# Side-chain swaps in an antibody against a bacterial TUDOR domain protein

The antibody Fv covers a surface made mostly of strands on the bacterial hypervirulence associated protein TUDOR domain-containing protein. This surface includes an acidic turn, exposed aromatic and basic side chains, and the end of the chain.

Target sequence: MAQKFQKNQYVRWNYGSGTAKGQIKESYKQKVTKTIKGNEVTRNASDDEPAYLIEQEDGDEVLKSESELSDA

Starting antibody: VH: EVQLVQSGAEVKKPGASVKVSCKASGYTYTSSLFHWVRQAPGQGLEWIGGINIYKRKTYYRRKFQGRVTMTADTSTSTVYMELSSLRSEDTAVYYCARKGYPSPDVYHDTFYWGQGTLVTVSS VL: DVQVTQSPSSLSASVGDRVTITCRSSQSLQIGSGFNLLSWYLHKPGKAPQLLIYDASSRASGVPDRFSGSGSGTDFTLTISSLQPEDFATYYCLQLIKKPLTFGQGTKVEIK

Predicted complex (target, then binder):
């Protein structure tokens, strides 16, 4: 199936009392592990639940599953 | 909890250089991007640039390009801003600032600021 | 570069007054459908700047309810509903959509 978010699209996610945002850089439809700020981060991606590498305005990256995200 | 402690005040002559340090401490997750901002007497706040210490990427405002160098020592959680070819117009309070995250993947728009470092450039 | 311009440059007010400060950006600060990358800061001499409002309308932790932000796109407003003695300071908007980050020129709020 087509993935919900596309490269360069802005997305948001909630955490604690705040909302974070960033821009899609890559997508994955299989298990993916990335080193982010010196730590390994894994998402168990699939066709039904893609994962995305997202860049924030400060250049920091996060790895998120599709279900964690909304349109910005 | 997050603290940014800057080096002390400096008095410099025109043409010299100054290097201001900013040491971060605290146990919360923080953005990798440190910012430097200054305020000259009677003037507003002016962004100088920043450094992403994980990616080792620097961003300089064009007016400072060629005179400013930002570096980091990740082992001591310290960033540095060096400004060369000082002029009297560079007299200002210099601040470092950094955004805090409550967790590794939450982007927090609240800045933590250093206490400021007065740099005086006079003959 | 993105420029932001505040109005007024200064104002005189009394305790209890409603104060409104505007910030206009040369480019839209909106990303997606919901976020405007505009913050408001309070700055007093000898102190570090203090965040009041982020994302145009979200109040930072510990900031009193009398501070509110509104606006979208290019036009933004900071409102102080009932000015208190500790609110006499200089206020800045800051755009965060593009580097270089740029502050407005400041609005000095003085006691009448």
């Amino acid at each position: 199936m087509a993935q919900k978010f596309q490269k360069n699209q802005y997305v948001r996610w909630n955490y604690g009392s705040g909302t974070a945002k960033g821009q899609i850089k890559e997508s994955y439809k299989q298990k993916v592990t990335k080193t982010i700020k010196g730590n390994e981060v894994t998402r168990n991606a699939s066709d039904d639940e893609p994962a995305y590498l997202i860049e924030q305005e400060d250049g920091d990256e996060v790895l998120k599953s599709e279900s964690e995200l909304s349109d910005a | 909890e997050v603290q940014l402690v800057q080096s002390g005040a400096e008095v410099k002559k025109p043409g010299a250089s100054v290097k201001v340090s900013c040491k971060a401490s605290g146990y919360t997750y923080t953005s990798s991007l440190f910012h430097w901002v200054r305020q000259a007497p009677g003037q507003g706040l002016e962004w100088i640039g920043g450094i992403n210490i994980y990616k080792r990427k620097t961003y300089y405002r064009r007016k400072f390009q060629g005179r400013v160098t930002m570096t980091a020592d990740t082992s001591t959680s310290t960033v540095y801003m060096e400004l060369s070819s000082l002029r009297s117009e560079d007299t200002a309070v210099y601040y470092c600032a950094r955004k805090g995250y409550p967790s590794p993947d939450v982007y927090h728009d609240t800045f933590y600021w250093g206490q400021g470092t007065l740099v005086t450039v006079s003959s | 570069d993105v420029q932001v311009t505040q109005s007024p440059s200064s104002l005189s007010a009394s305790v209890g007054d409603r104060v409104t400060i505007t910030c206009r950006s040369s480019q839209s600060l909106q990303i997606g459908s919901g976020f405007n990358l505009l913050s408001w800061y309070l700055h007093k001499p000898g102190k570090a700047p203090q965040l009041l409002i982020y994302d145009a309308s979200s109040r930072a932790s510990g900031v009193p309810d009398r501070f509110s932000g509104s606006g979208s796109g290019t036009d933004f407003t900071l409102t102080i509903s009932s000015l208190q003695p500790e609110d006499f300071a200089t206020y800045y908007c800051l755009q965060l959509i593009k580097k270089p980050l740029t502050f407005g020129q400041g609005t000095k709020v003085e006691i009448k």

All structures and binding effects here are computed by a model, not measured. Numbering runs sequentially along each chain and follows no antibody scheme.

At the start, heavy-chain loops CDR-H1 and CDR-H2 gather around target Asp58 and Asp60, while CDR-H3 reaches across to target Tyr15. Light-chain CDR-L1 lies against target Tyr10, Arg12, Lys21 and Ala72. Each round modifies the reference, meaning the best design so far, and is compared with it.

## Round 1: heavy-chain serine 32 to asparagine, light-chain isoleucine 31 to glutamine

The predicted effect is strongly negative. In the reference, heavy-chain Ser32 hydrogen-bonds to target Asp60 through both backbone and side chain, and light-chain Ile31 rests against target Tyr10 and Lys21. The variant cannot be placed reliably on the target, so its contacts are unknown and neither swap can be singled out. The starting design remains the reference.

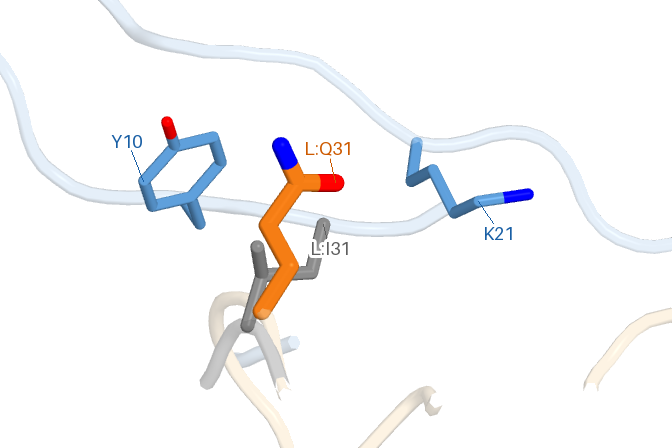
Light-chain isoleucine 31 to glutamine near target Tyr10 and Lys21, with the variant laid onto the earlier pose (old side chain gray, new orange, target residues blue). These views use one predicted model apiece and draw its polar contacts as dashes; the description keeps to bonds found in a majority of the models.

## Round 2: heavy-chain proline 102 to tryptophan, heavy-chain tyrosine 107 to glutamine

Predicted binding is about the same, and the pair is not kept. In CDR-H3, Trp102 reaches target Gly18 where proline made no lasting contact, but Gln107 gives up the tyrosine's packing against target Ala20, Gln56 and Asp58. Gain and loss may cancel.

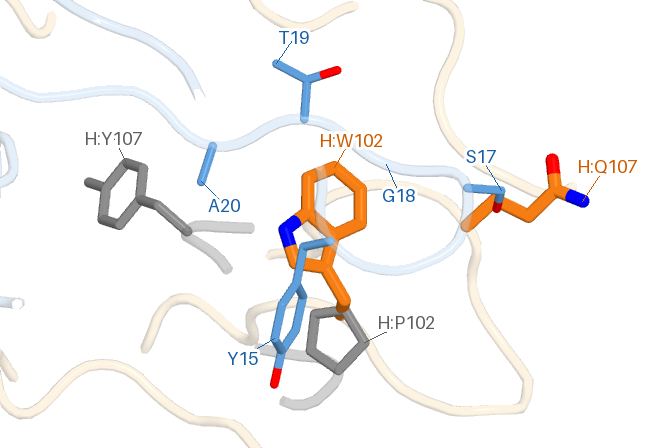
Heavy-chain proline 102 to tryptophan and tyrosine 107 to glutamine near target Tyr15, Gly18 and Ala20, with the old binder laid onto the new pose.

## Round 3: light-chain glycine 34 to tryptophan

This swap is predicted to strengthen binding and enters the reference. Gly34, in CDR-L1, makes a backbone-to-backbone hydrogen bond with target Ala72; tryptophan instead packs against target Arg12 and Ala72. A broad aromatic ring suits arginine's long stem and flat charged tip. That packing apparently outweighs losses elsewhere, including the salt bridge from light-chain Asp55 to target Lys21.

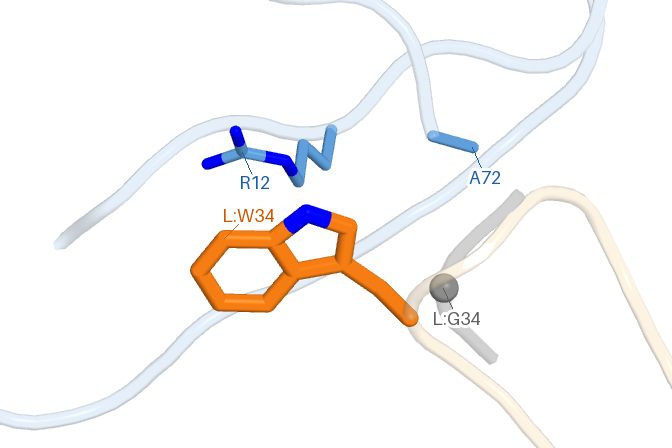
Light-chain glycine 34 to tryptophan beside target Arg12 and Ala72.

## Round 4: heavy-chain proline 102 to leucine, heavy-chain tyrosine 107 to proline

The predicted effect is positive, and both swaps carry forward. Heavy-chain Tyr107 by now only grazes target Ser17, whereas Pro107 sits against target Ala20. Heavy-chain Leu102 adds a light touch on target Tyr15 and Gly18.

Nearby, heavy-chain Tyr101, Ser103 and Asp105 pick up contacts with target Asp58, Tyr15 and Trp13, respectively. Because proline restricts the backbone, relocating it may reshape CDR-H3 for a better fit, though the credit belongs to the pair.

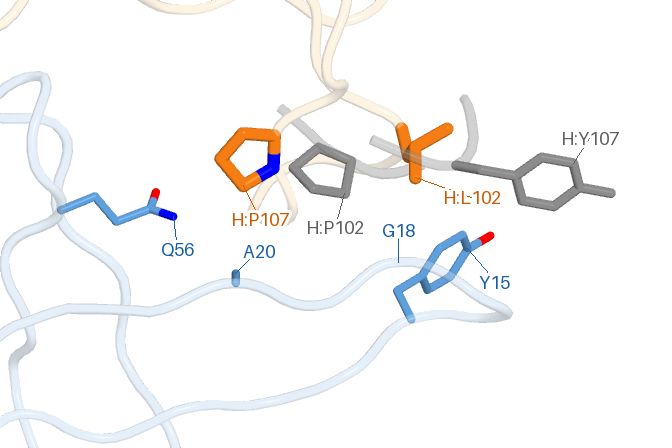
Heavy-chain proline 102 to leucine and tyrosine 107 to proline near target Tyr15, Gly18 and Ala20, with the old binder laid onto the new pose.

## Round 5: heavy-chain lysine 55 to asparagine, light-chain tryptophan 34 to glutamine

Together these are predicted to weaken binding, so the reference stands. Lys55, in CDR-H2, forms a salt bridge with target Glu55 and contacts target Gly59 and Glu61; the shorter, neutral asparagine holds none of them. Light-chain Gln34 only brushes target Arg12 and Ala72, which the tryptophan covered. Either loss could account for the result.

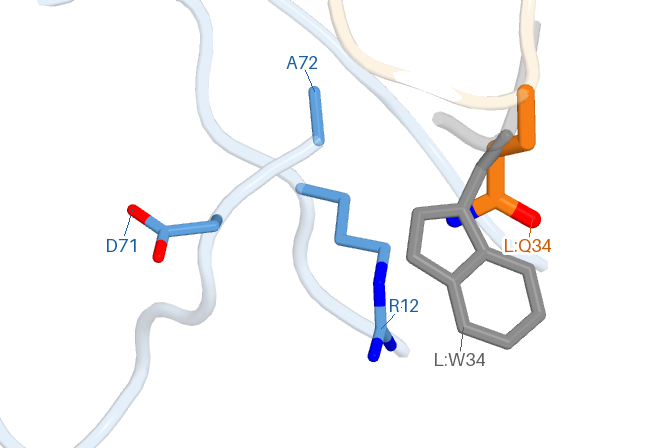
Light-chain tryptophan 34 to glutamine beside target Arg12, Asp71 and Ala72.

## Round 6: heavy-chain valine 106 to tyrosine, light-chain isoleucine 31 to valine

The pair has a negative predicted effect and is dropped. Val106, in CDR-H3, nestles among target Tyr15, Gly18, Thr19 and Ala20. Tyrosine lies instead along target Trp13, Asn14 and Tyr15, gaining a hydrogen bond to the Asn14 backbone while heavy-chain Asp105 loses hydrogen bonds. The ring may be too large for valine's place. Light-chain Val31 still meets target Tyr10, but could share the blame.

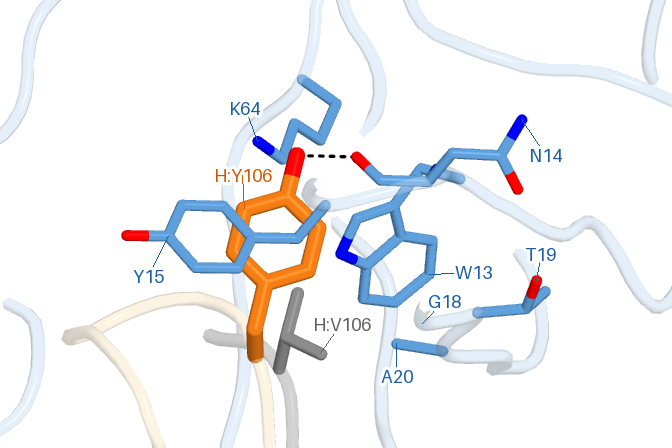
Heavy-chain valine 106 to tyrosine among target Trp13, Asn14, Tyr15 and Ala20.

## Round 7: heavy-chain lysine 55 to aspartate

Reversing this charge is predicted to weaken binding, and lysine stays. Aspartate loses the salt bridge to target Glu55 and the contacts with target Gly59 and Glu61. Nearby, heavy-chain Asn52 also lets go of target Asp58 and Asp60. This isolated swap suggests that the acidic patch favors a long, positive side chain over a short, negative one.

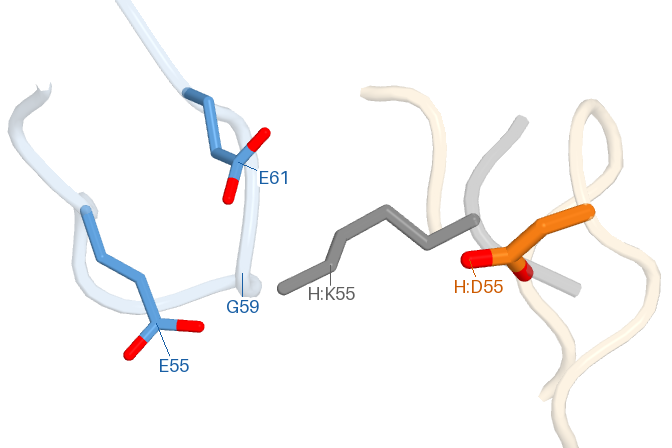
Heavy-chain lysine 55 to aspartate opposite target Glu55, Gly59 and Glu61.

## Round 8: heavy-chain serine 32 to asparagine, light-chain tryptophan 34 to glycine

Binding is predicted to weaken greatly, and neither swap is kept. Heavy-chain Asn32 retains the backbone hydrogen bond to target Asp60, but serine's side-chain bond gives way to simple packing. Light-chain Gly34 hardly reaches target Arg12 and Ala72. Asn32 also features in the large drop of round 1, hinting that this CDR-H1 site needs a small hydroxyl side chain, although neither round isolates it.

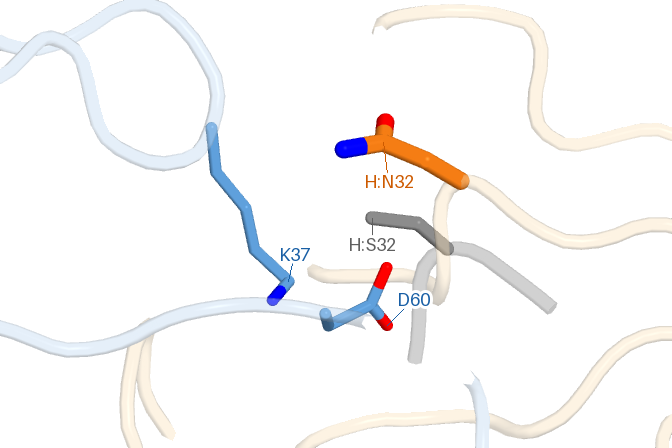
Heavy-chain serine 32 to asparagine near target Lys37 and Asp60.

## Round 9: heavy-chain tyrosine 54 to phenylalanine

The predicted effect is neutral, so the reference keeps tyrosine. Either ring at this CDR-H2 position lies against target Lys37. Phenylalanine lacks only the hydroxyl, which therefore seems to contribute little.

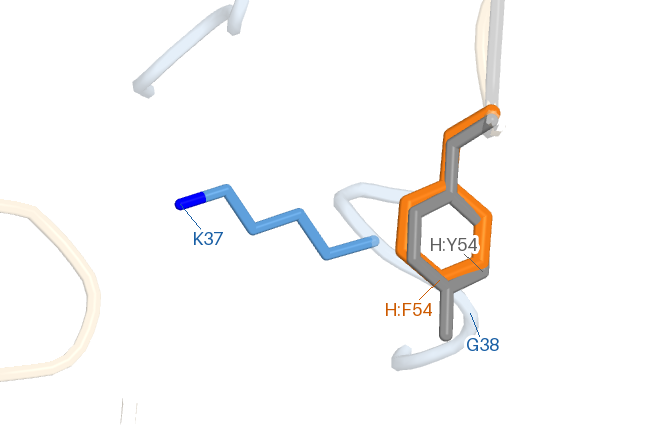
Heavy-chain tyrosine 54 to phenylalanine beside target Lys37 and Gly38.

## Round 10: heavy-chain serine 103 to isoleucine, light-chain isoleucine 31 to asparagine

Here the predicted effect is negative, leaving the reference unchanged. Ile103, in CDR-H3, meets target Tyr15 as serine did. Light-chain Asn31 only skims target Tyr10 and Lys21, where isoleucine packed against the tyrosine. A polar amide may be a poorer partner for that ring, but heavy-chain Asp105 also loses hydrogen bonds, so the cause stays open.

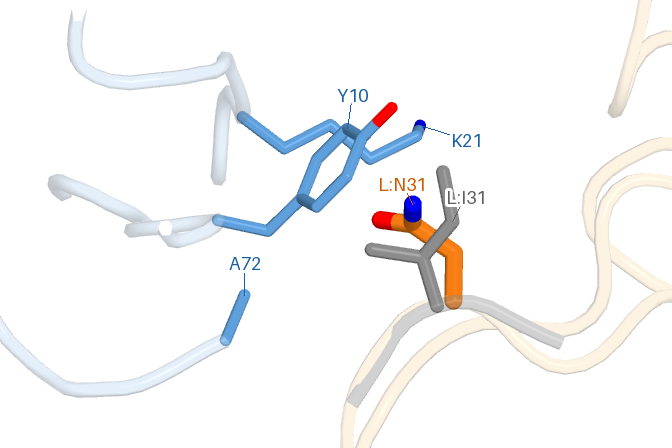
Light-chain isoleucine 31 to asparagine near target Tyr10, Lys21 and Ala72.

## Round 11: light-chain glycine 32 to lysine, light-chain leucine 96 to phenylalanine

These swaps are predicted to weaken binding and are set aside. In CDR-L1, Lys32 gains a salt bridge to target Asp71 and firmer contact with target Ala72, while light-chain Ser33 loses its backbone hydrogen bond to that alanine. Position 96, in CDR-L3, has no stable target contact with either residue. Losing glycine's flexibility or crowding the antibody's own packing may cost more than the salt bridge returns.

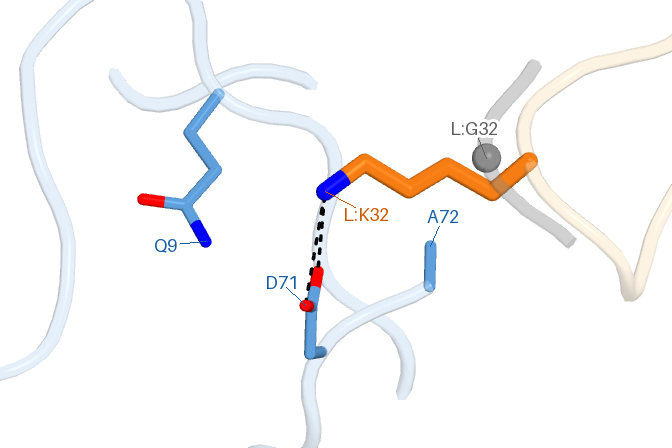
Light-chain glycine 32 to lysine near target Gln9, Asp71 and Ala72.

## Round 12: heavy-chain aspartate 109 to glutamate, heavy-chain phenylalanine 111 to tryptophan

These swaps are predicted to strengthen binding and join the reference. Neither CDR-H3 position holds a steady contact with the target, before or after. Heavy-chain Asp105 gains packing against target Lys64 and loses a hydrogen bond to target Trp13. The contacts do not explain the improvement; an indirect effect on loop shape is possible.

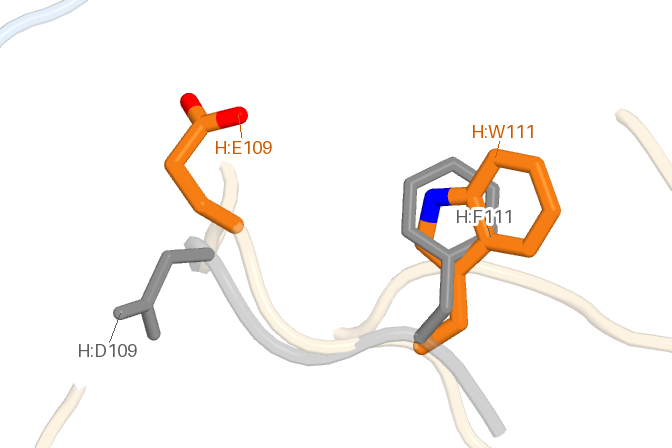
Heavy-chain aspartate 109 to glutamate and phenylalanine 111 to tryptophan, with no target residue close enough to draw.

## Round 13: light-chain tryptophan 34 to glycine

On its own, this swap has a negative predicted effect, and tryptophan stays. Packing against target Arg12 disappears and only a faint contact with target Ala72 remains, consistent with round 3. The drop is smaller than in round 8, which casts further suspicion on heavy-chain Asn32, although the reference has since changed.

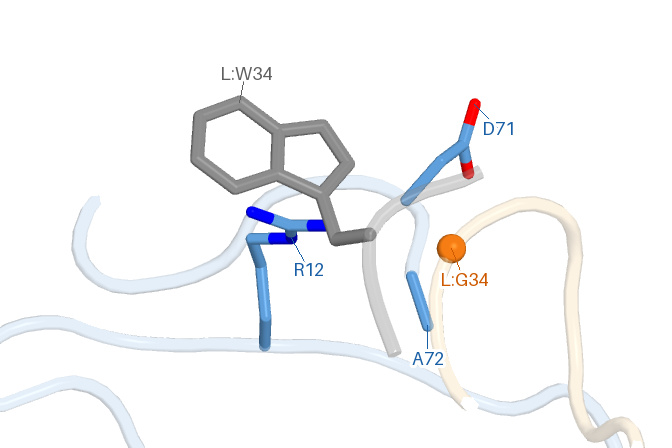
Light-chain tryptophan 34 to glycine beside target Arg12, Asp71 and Ala72.

## Round 14: heavy-chain tyrosine 54 to asparagine, light-chain lysine 99 to isoleucine

Predicted binding weakens, and both swaps are discarded. Heavy-chain Asn54 loses the ring's packing against target Ile36 and Lys37. In CDR-L3, the Ile99 side chain cannot replace lysine's hydrogen bond to the backbone of target Glu57. Read with round 9, this suggests that the ring matters, but the lost hydrogen bond is an equally possible cause.

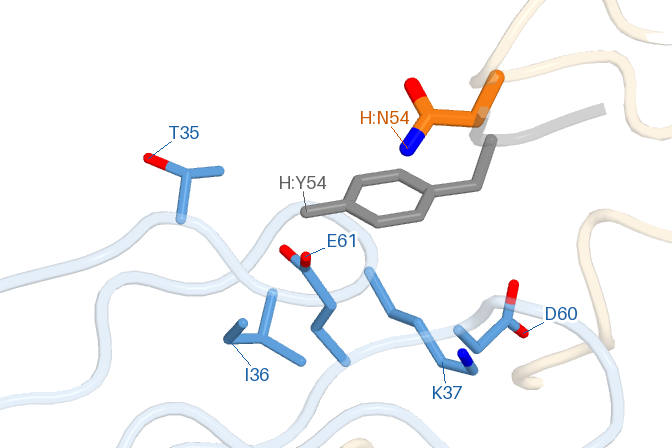
Heavy-chain tyrosine 54 to asparagine near target Thr35, Ile36 and Lys37.

## Round 15: light-chain tryptophan 34 to arginine

Predicted binding is essentially unchanged, and the reference retains tryptophan. Arginine covers the same target residues, Arg12 and Ala72, despite bringing like charges together. Its flat tip can stack on another arginine, so the site may reward a large, flat surface more than aromatic character itself.

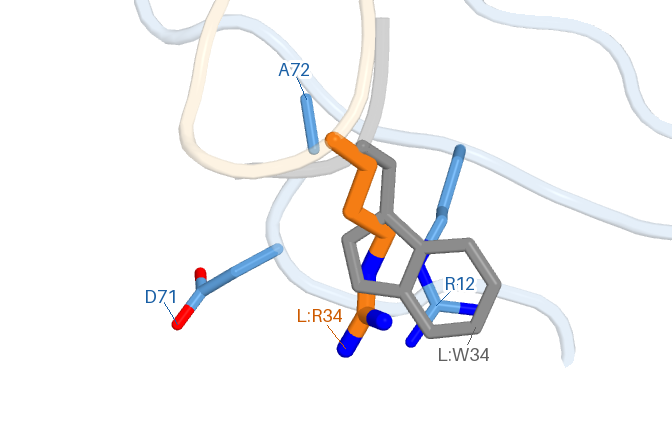
Light-chain tryptophan 34 to arginine beside target Arg12, Asp71 and Ala72.

## Round 16: heavy-chain aspartate 105 to glycine

Removing this CDR-H3 side chain is predicted to weaken binding, so aspartate stays. The backbone hydrogen bond to target Trp13 survives, but the salt bridge to target Lys64 and the packing against target Val62 and Lys64 vanish. Heavy-chain Val106 also slips off target Thr19 and Ala20, suggesting that glycine loosens the loop as well.

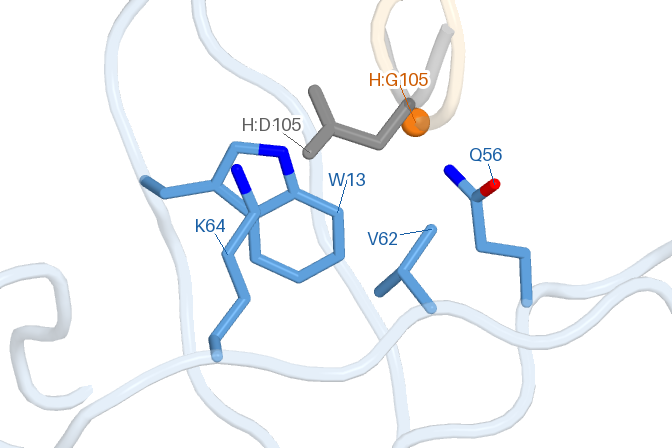
Heavy-chain aspartate 105 to glycine among target Trp13, Gln56, Val62 and Lys64.

## Round 17: light-chain lysine 99 to tyrosine

The predicted effect is neutral, and the swap is not adopted. Tyrosine hydrogen-bonds to the backbone of target Glu57, as lysine does. Donating that bond may matter more here than carrying a positive charge.

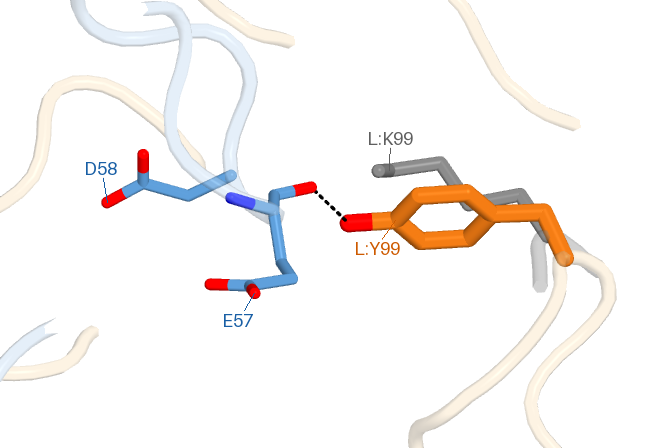
Light-chain lysine 99 to tyrosine beside target Glu57 and Asp58.

## The best design of the series

The reference set in round 12 ranks highest. It carries light-chain Trp34 and heavy-chain Leu102, Pro107, Glu109 and Trp111. Its predicted binding is far stronger than the starting design's, and its interface is modelled with moderate confidence.

Final antibody: VH: EVQLVQSGAEVKKPGASVKVSCKASGYTYTSSLFHWVRQAPGQGLEWIGGINIYKRKTYYRRKFQGRVTMTADTSTSTVYMELSSLRSEDTAVYYCARKGYLSPDVPHETWYWGQGTLVTVSS VL: DVQVTQSPSSLSASVGDRVTITCRSSQSLQIGSWFNLLSWYLHKPGKAPQLLIYDASSRASGVPDRFSGSGSGTDFTLTISSLQPEDFATYYCLQLIKKPLTFGQGTKVEIK

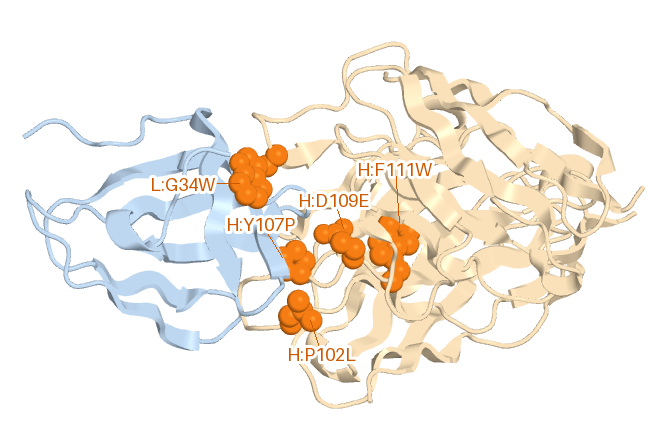
The whole final complex, with the target pale blue, the antibody pale orange and the side chains that differ from the start as orange spheres.

## What this target wants from a binder

Along the target's acidic stretch from Glu55 to Glu61, the predictions favor positive charge and hydrogen-bond donors. Heavy-chain Lys55 has the most direct support, and paired swaps point to the small heavy-chain Ser32. Heavy-chain Ser31, Asn52, Lys99 and Tyr101 complete the modelled network but are untested. Light-chain position 99 accepts lysine or tyrosine as its donor.

Elsewhere, they favor a large, flat side chain at light-chain 34 against target Arg12, and aspartate at heavy-chain 105 opposite target Lys64. Less certain are an aromatic ring at heavy-chain 54, a compact valine at heavy-chain 106 and isoleucine at light-chain 31. In CDR-H3, Leu102 with Pro107 and Glu109 with Trp111 are favored as pairs, perhaps through loop shape.

The predictions argue against aspartate at heavy-chain 55, glycine at light-chain 34 or heavy-chain 105, and probably asparagine at heavy-chain 32. They also caution against judging a swap by the contact it adds, since its neighbors may lose theirs.